# Nanobody variants against a Sphingomonas GFA family protein

Target, a GFA family protein from Sphingomonas: MQGGCNCRHVRYRLTAEPIVVNCCHCRMCQRSSGSAFALNVMIEAEHVEMAGEGAPELFEPESTDSAAQGSARCPRCATVLWGYHRAFGLDFCFVRAGTLDFSREVQPSAHFFTVTKHPWIALPGDVPAFEGLPEPHEPPPWGEAGQRRIDAVLARRAGDLPDAASEAKGRGSALSQRQVSIP

Starting nanobody, numbered sequentially along the chain: EVQLLESGGGEVQPGGSLRLSCAASGFTFSEYNMSWYRQAPGKQREWVSTILTSGDTDYAESVKGRFTISRDNAKNTLYLQMSSLRAEDTAVYYCARFKLVLFGISIGVDFVWGQGTLVTVKP

Structure prediction before any mutation:
């Protein structure tokens, strides 16, 4: 799967299948996309390769209570190519599905934060939908294979983090939380 | 309170073997993925091996074929069998538990470290 920004300066290639394709209806995703939702293709950062000479620019917000840690954007046209989530750091990309060349072939496997979903959107009955994120005892929409891929990266990267779980404050305090957006 | 207590470190000759243990308490051991990490003097901490709740195992390339991770959920204990030890295996070895945690509206990683046990492979 290949994709890129609007001006074609940044081109990329996905070298593995998505872990999950999630449609996030939270207020932050609505604002950051300028749309009713963001359609995210979750994949390990090591499986996002540059397919040209251009490279995206990392944009990190100055401060936020949200789950967002930043985004990769084209330095020429500002197209957001993927985001990062604070729980996962820079090791996973949440690729904006609309930047894939064949984006019409990408379908959500889950809907998150439907509590703030725009009312005119109808959800398919055969795709799991959650008012927030899945409950702790529910099977996650990425399945066991997706869980293994997530856990493998989390294990390997923990030794590289300067963060509390690897350094000072223990992992209990390193849990990232994203508050329910105000409806 | 969560506790992870490593043991079994010591001095060994090149080519020798050691078995590290990590005794866990204060949590439901079988619900967490478990890993070993190591930190040599003056170097960054590096990942060594992981055993998932499923039983699946994974190893860093530098130890693959020489180290074996295992767990005993009945005894709440994680193990690392190390063989064919080399000078570059000298480090403090840490056990850790981790799990991706969902709280309905939040997502995070619950990651807790032990205090470490020193392994010294004599030149």
């Amino acid at each position: 799967m290949q994709g890129g920004c609007n001006c074609r300066h940044v081109r990329y290639r996905l070298t593995a299948e998505p872990i999950v394709v999630n449609c996030c209806h939270c207020r932050m995703c609505q604002r950051s996309s300028g749309s009713a939702f963001a359609l995210n293709v979750m994949i390990e950062a090591e499986h996002v390769e540059m397919a040209g000479e251009g490279a995206p620019e990392l944009f990190e917000p100055e401060s936020t209570d949200s789950a967002a840690q930043g985004s990769a954007r084209c330095p020429r046209c500002a197209t957001v190519l993927w985001g990062y989530h604070r729980a996962f750091g820079l090791d996973f990309c949440f690729v904006r599905a609309g930047t894939l060349d064949f984006s019409r072939e990408v379908q959500p496997s889950a809907h998150f934060f439907t509590v703030t979903k725009h009312p005119w959107i109808a959800l398919p009955g055969d795709v799991p939908a959650f008012e927030g994120l899945p409950e702790p005892h529910e099977p996650p929409p990425w399945g066991e294979a997706g869980q293994r891929r997530i856990d493998a990266v989390l294990a390997r990267r923990a030794g590289d983090l300067p963060d509390a779980a690897s350094e000072a404050k223990g992992r209990g305090s390193a849990l990232s939380q994203r508050q329910v957006s105000i409806p | 309170e969560v506790q992870l207590l490593e043991s079994g470190g010591g001095e060994v000759q090149p080519g020798g073997s050691l078995r590290l243990s990590c005794a866990a308490s204060g949590f439901t051991f079988s619900e967490y993925n478990m890993s070993w990490y190591r930190q040599a003097p003056g170097k960054q901490r590096e990942w060594v091996s992981t055993i998932l709740t499923s039983g699946d195992t994974d190893y860093a390339e530098s130890v693959k074929g020489r180290f074996t991770i295992s767990r005993d959920n009945a005894k709440n204990t994680l193990y690392l069998q190390m063989s064919s030890l080399r000078a570059e295996d000298t480090a403090v070895y840490y056990c850790a538990r981790f799990k991706l945690v969902l709280f309905g509206i939040s997502i995070g990683v619950d990651f807790v470290w032990g205090q470490g046990t020193l392994v010294t492979v004599k030149p």

Binding was never measured; all structures and outcomes here came from a structure prediction model.

1. I105Y, in CDR3 of the binder, was predicted to improve binding. Isoleucine had rested against target F113. Tyrosine kept that contact, extended to target E131 and G132, and hydrogen-bonded to E131, so its longer reach and polar tip probably both helped. This variant became the template, the design on which further edits were made.

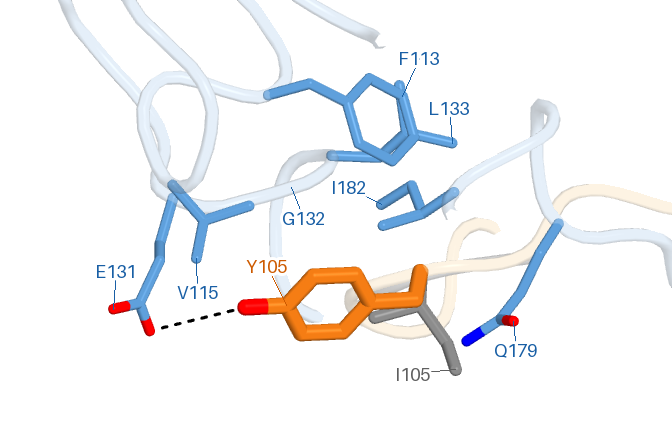
I105Y near target F113, E131 and G132, with the old side chain gray, the new one orange and target residues blue. Throughout, dashed lines are the polar contacts of just the one model drawn; the text goes by what most predictions agree on, which may be fewer bonds.

2. Y105T and V112S, both in CDR3, came out behind in the prediction and were dropped. Threonine still touched target F113 but no longer reached E131 or G132, while serine gave up valine's contacts with target G170 and G172. Binder I107 also slipped off target L133. Either smaller side chain could have caused the loss.

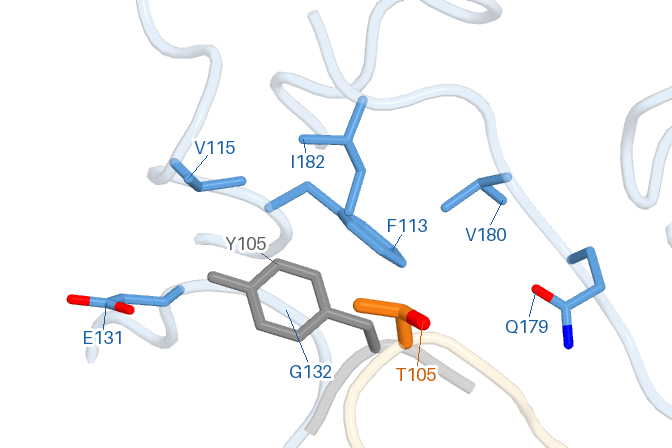
Y105T beside target F113, E131 and G132.

3. With L100M and G108Q in CDR3, predicted binding was essentially unchanged, and the template stayed. Methionine met the same hydrophobic target residues as leucine: F88, W142 and L154. Glutamine lay against target Q177 and Q179, where glycine had only grazed the loop. Other contacts formed elsewhere, but binder F98 left target L154, so gains and losses may have cancelled.

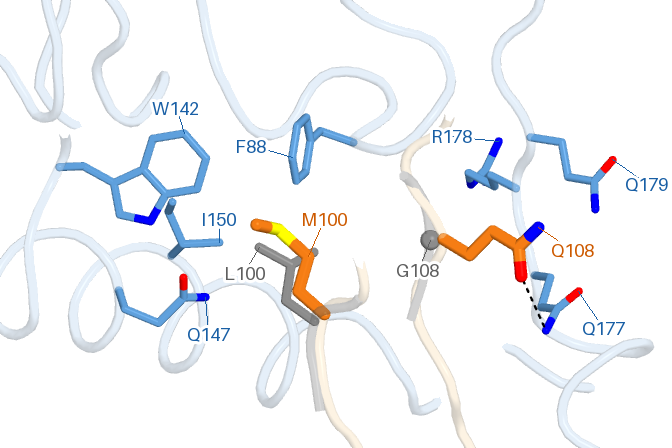
L100M and G108Q with target F88, W142, Q177 and Q179.

4. The CDR3 edit F111Q was predicted to impair binding severely and was discarded. Phenylalanine had leaned on target L161 while its backbone hydrogen-bonded to that of target S173. The variant could not be placed reliably. Since glutamine can offer the same backbone bond, losing the hydrophobic ring was the likelier cause.

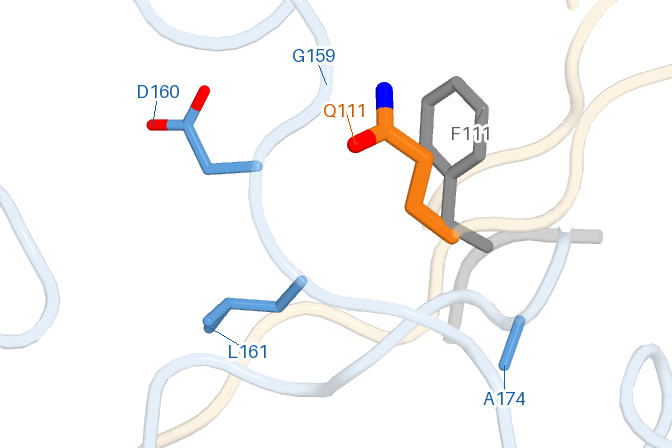
F111Q near target G159, D160 and L161.

5. V112I, also in CDR3, came out about level with the template and was not adopted. Valine had touched target G170 and G172, whereas isoleucine touched G172 and A174. The binder shifted and its framework residue W113 lost target L161, suggesting that the extra carbon rearranged contacts without a net benefit.

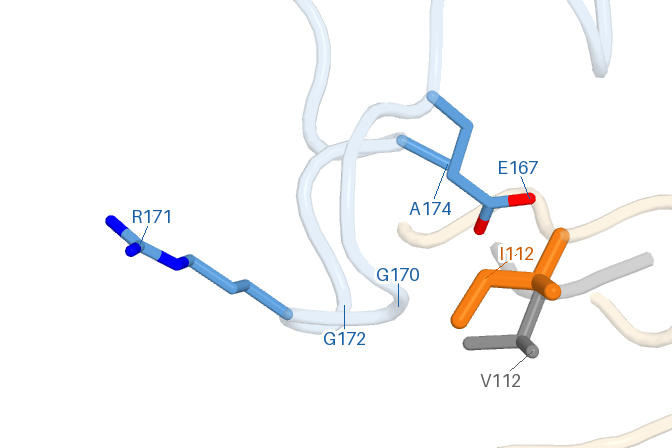
V112I beside target G170, G172 and A174.

6. Predicted binding was greatly reduced by the CDR3 pair I107F and V109L, so neither was kept. Phenylalanine retained isoleucine's contacts with target F88 and L133 and added H85 and A87. Leucine, however, only skimmed target L154, which valine had pressed against. Binder F98, L102 and W113 lost target L154, W142 and L161, respectively. The added bulk may have disturbed the surrounding hydrophobic fit.

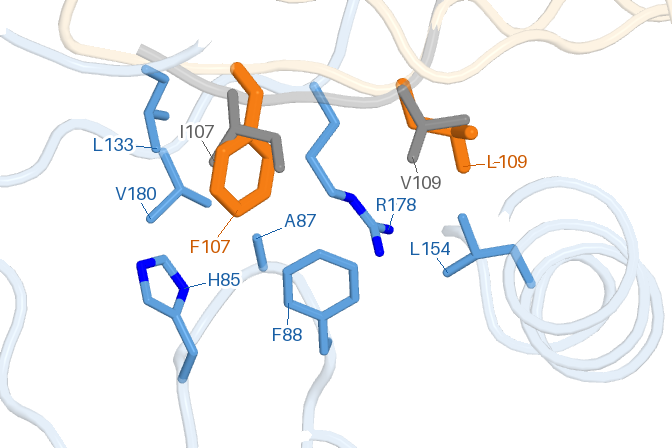
I107F and V109L with target H85, F88, L133 and L154.

7. I107F alone was also predicted to impair binding, though less severely, and the template stood. The ring again added target H85 and A87, so more contact did not mean a better design. Binder W113 lost target L161, but that had happened without penalty in step 5, leaving this result poorly explained. Comparison with step 6 suggested that V109L carried its own cost, at least alongside F107.

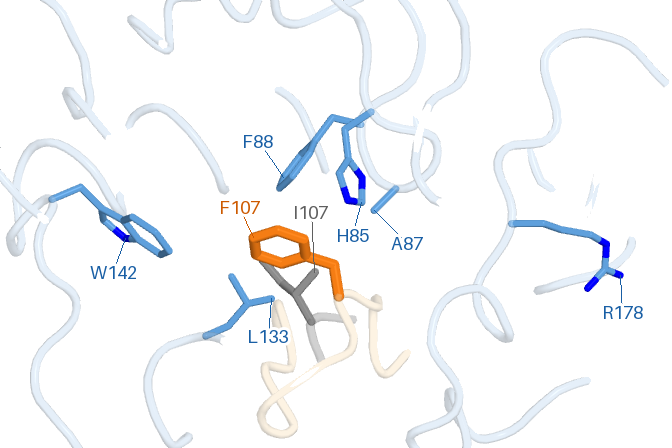
I107F among target H85, A87, F88 and L133.

8. L100R in CDR3 fell far behind in the prediction and was rejected. Leucine had nestled among target F88, W142 and L154, and the arginine variant had no dependable placement. A long, charged side chain probably could not be buried in this nonpolar patch, which had accepted methionine in step 3.

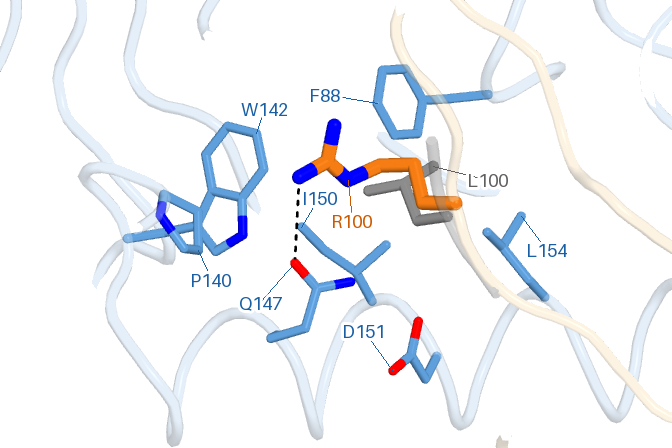
L100R with target F88, W142 and L154.

9. Together, L52F in CDR2 and Y105T in CDR3 came out ahead in the prediction, and both entered the template. Leucine had touched only target R148, while phenylalanine spread along the helix to D151 and A152. Threonine kept target F113 but gave up E131 and G132. The ring's broader packing was the plausible source of the gain, although neither edit was tested alone.

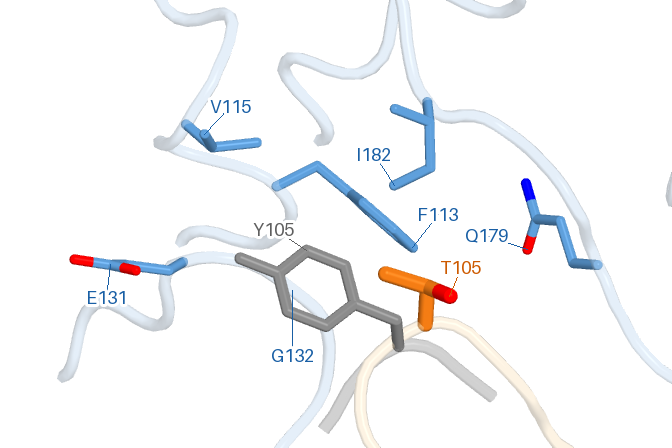
Y105T near target F113, E131 and G132.

10. F52L in CDR2 with G104S in CDR3 reduced predicted binding, and the template was retained. Restoring leucine removed the contacts with target D151 and A152. Serine preserved glycine's backbone hydrogen bond to target L133, though neighbouring binder T105 lost target F113. The result fitted a preference for a ring at position 52 without excluding a cost from serine.

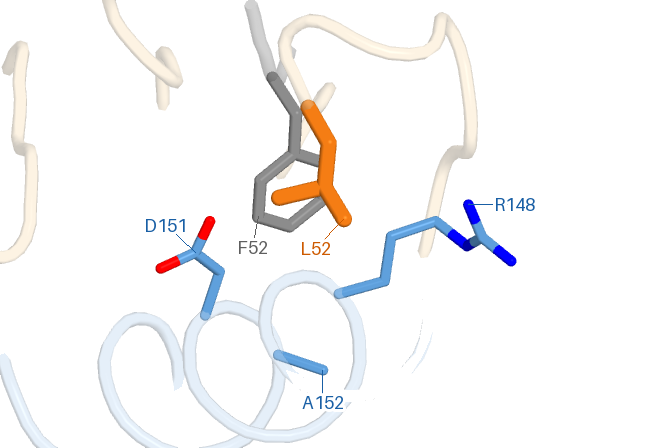
F52L beside target R148, D151 and A152.

11. S106Y in CDR3 made no appreciable difference to predicted binding and was left out. Serine had brushed target L133 and Q179. Tyrosine settled against Q179, and binder I107 picked up target A87, but these contacts apparently added little.

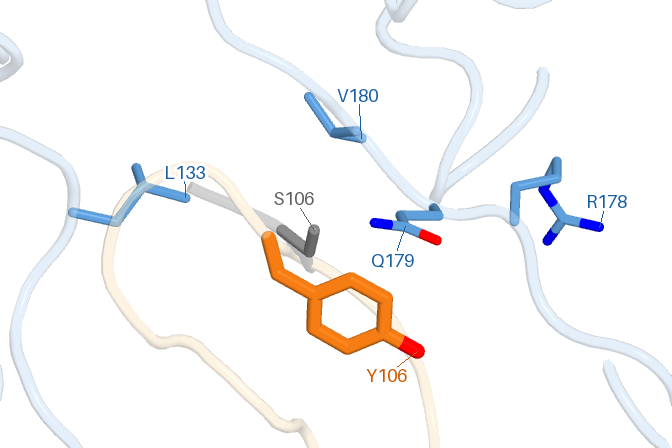
S106Y near target L133 and Q179.

12. The combination of F52I in CDR2 and G104A in CDR3 was predicted to impair binding sharply and went no further. Like leucine, isoleucine reached target R148 but not D151 or A152. Alanine maintained the backbone bond to target L133. A branched aliphatic side chain may have covered the helix less well than a flat ring, but the contacts did not explain why the loss exceeded that of step 10.

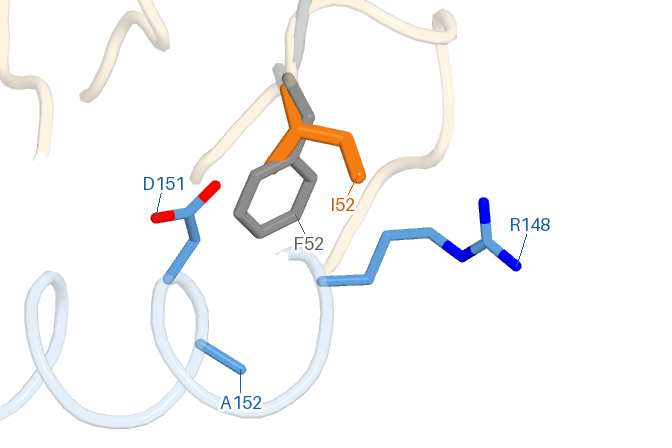
F52I beside target R148, D151 and A152.

13. Predicted binding stayed about the same with L102F and G104R in CDR3, and neither was carried forward. Phenylalanine added target L133 to leucine's contacts with P134 and W142. Arginine kept the backbone bond to L133 and formed salt bridges with target E131 and E135, while binder F98 lost target L154. Surface salt bridges often barely repay the cost of displacing water, which may have applied here.

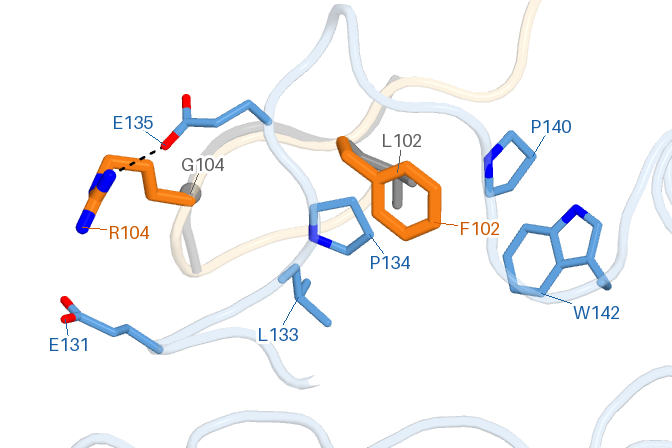
L102F and G104R with target E131, L133, P134, E135 and W142.

14. F103N in CDR3 improved predicted binding and joined the template. Phenylalanine had found no lasting partner, whereas asparagine hydrogen-bonded to target Q179. Binder L100 gained target I150, binder L102 gained target L133, and binder G104 added a backbone contact with target P134. Binder N33 and T105 lost their packing against target D151 and F113, respectively. Exchanging an idle ring for a small amide seemed to seat the loop better.

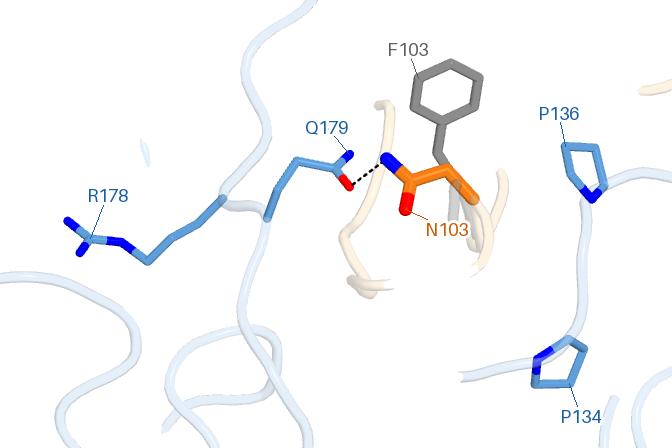
F103N near target P134, P136 and Q179.

15. F52E in CDR2 left predicted binding greatly reduced, so phenylalanine stayed. The ring had covered target R148, D151 and A152, and no trustworthy arrangement emerged with glutamate. Although an acid might pair with R148, it probably sacrificed the broad packing and brought a like charge close to D151.

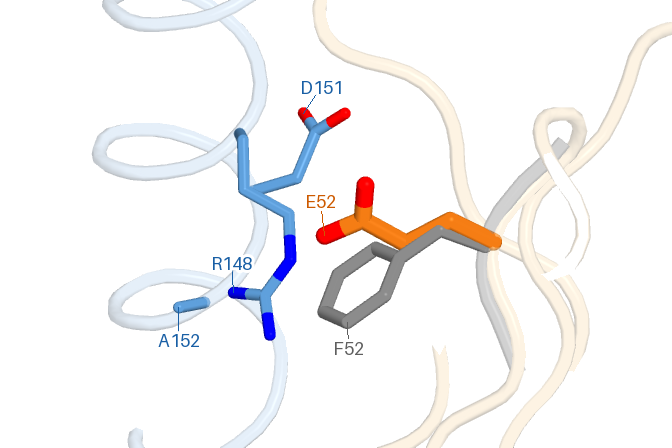
F52E laid onto the earlier design's pose, with target R148, D151 and A152.

16. The CDR3 edit I107Q came out behind in the prediction and was set aside. In this template, isoleucine lay against target H85, F88 and I182, with a backbone hydrogen bond to V180. Glutamine made only glancing contact with target H85 and L133. The binder moved and, despite some new contacts, its L100 lost target W142 and I150 and its L102 lost target P134. Taken with step 7, this suggested a need for a compact hydrophobic residue.

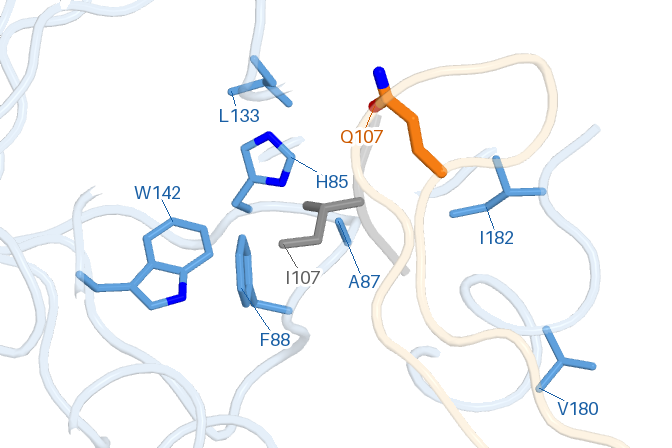
I107Q among target H85, F88, V180 and I182.

17. D58T in CDR2 and L100H in CDR3 were together predicted to impair binding heavily, and neither was kept. Aspartate had formed a salt bridge with target R156, and leucine had sat among target F88, W142, I150 and L154. The variant's position on the target was uncertain. Removing the charge pair, putting a polar ring in the hydrophobic patch, or both could have been responsible.

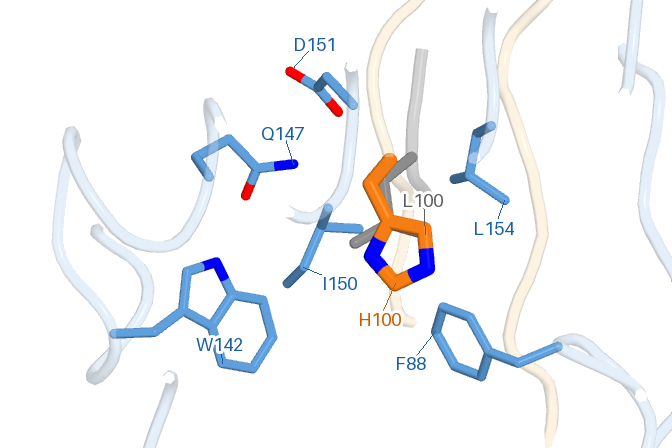
L100H with target F88, W142, I150 and L154.

The best design overall was the template from step 14. It differed from the start by L52F, F103N and I105T, came out far ahead of it in the prediction, and had a confidently modelled interface.

Final sequence: EVQLLESGGGEVQPGGSLRLSCAASGFTFSEYNMSWYRQAPGKQREWVSTIFTSGDTDYAESVKGRFTISRDNAKNTLYLQMSSLRAEDTAVYYCARFKLVLNGTSIGVDFVWGQGTLVTVKP

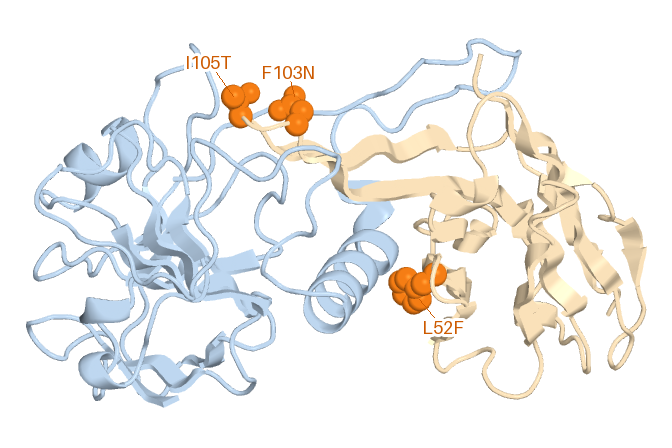
The final complex, with the target pale blue, the binder pale orange and side chains that differ from the start as orange spheres.

The predictions favored a binder that covered the target helix around R148 to A158 and reached the adjoining loops with CDR3. Along the helix, they favored an aromatic residue at binder position 52. Binder D56 and D58 paired with target R148 and R156, binder N33 hydrogen-bonded to target D151, and binder Y37, W47, T50 and F98 surrounded target A155, though none of these was edited alone.

In CDR3, the predictions favored a nonpolar side chain such as leucine at 100 against target F88, W142 and L154, with isoleucine at 107, valine at 109 and phenylalanine at 111. Asparagine suited position 103, facing target Q179. The changes to avoid were charged or polar residues at binder positions 52, 100, 107 and 111, and extra bulk at 107 and probably 109. Larger residues at 102, 104, 106 and 108 added contacts but brought no predicted gain in the variants tried.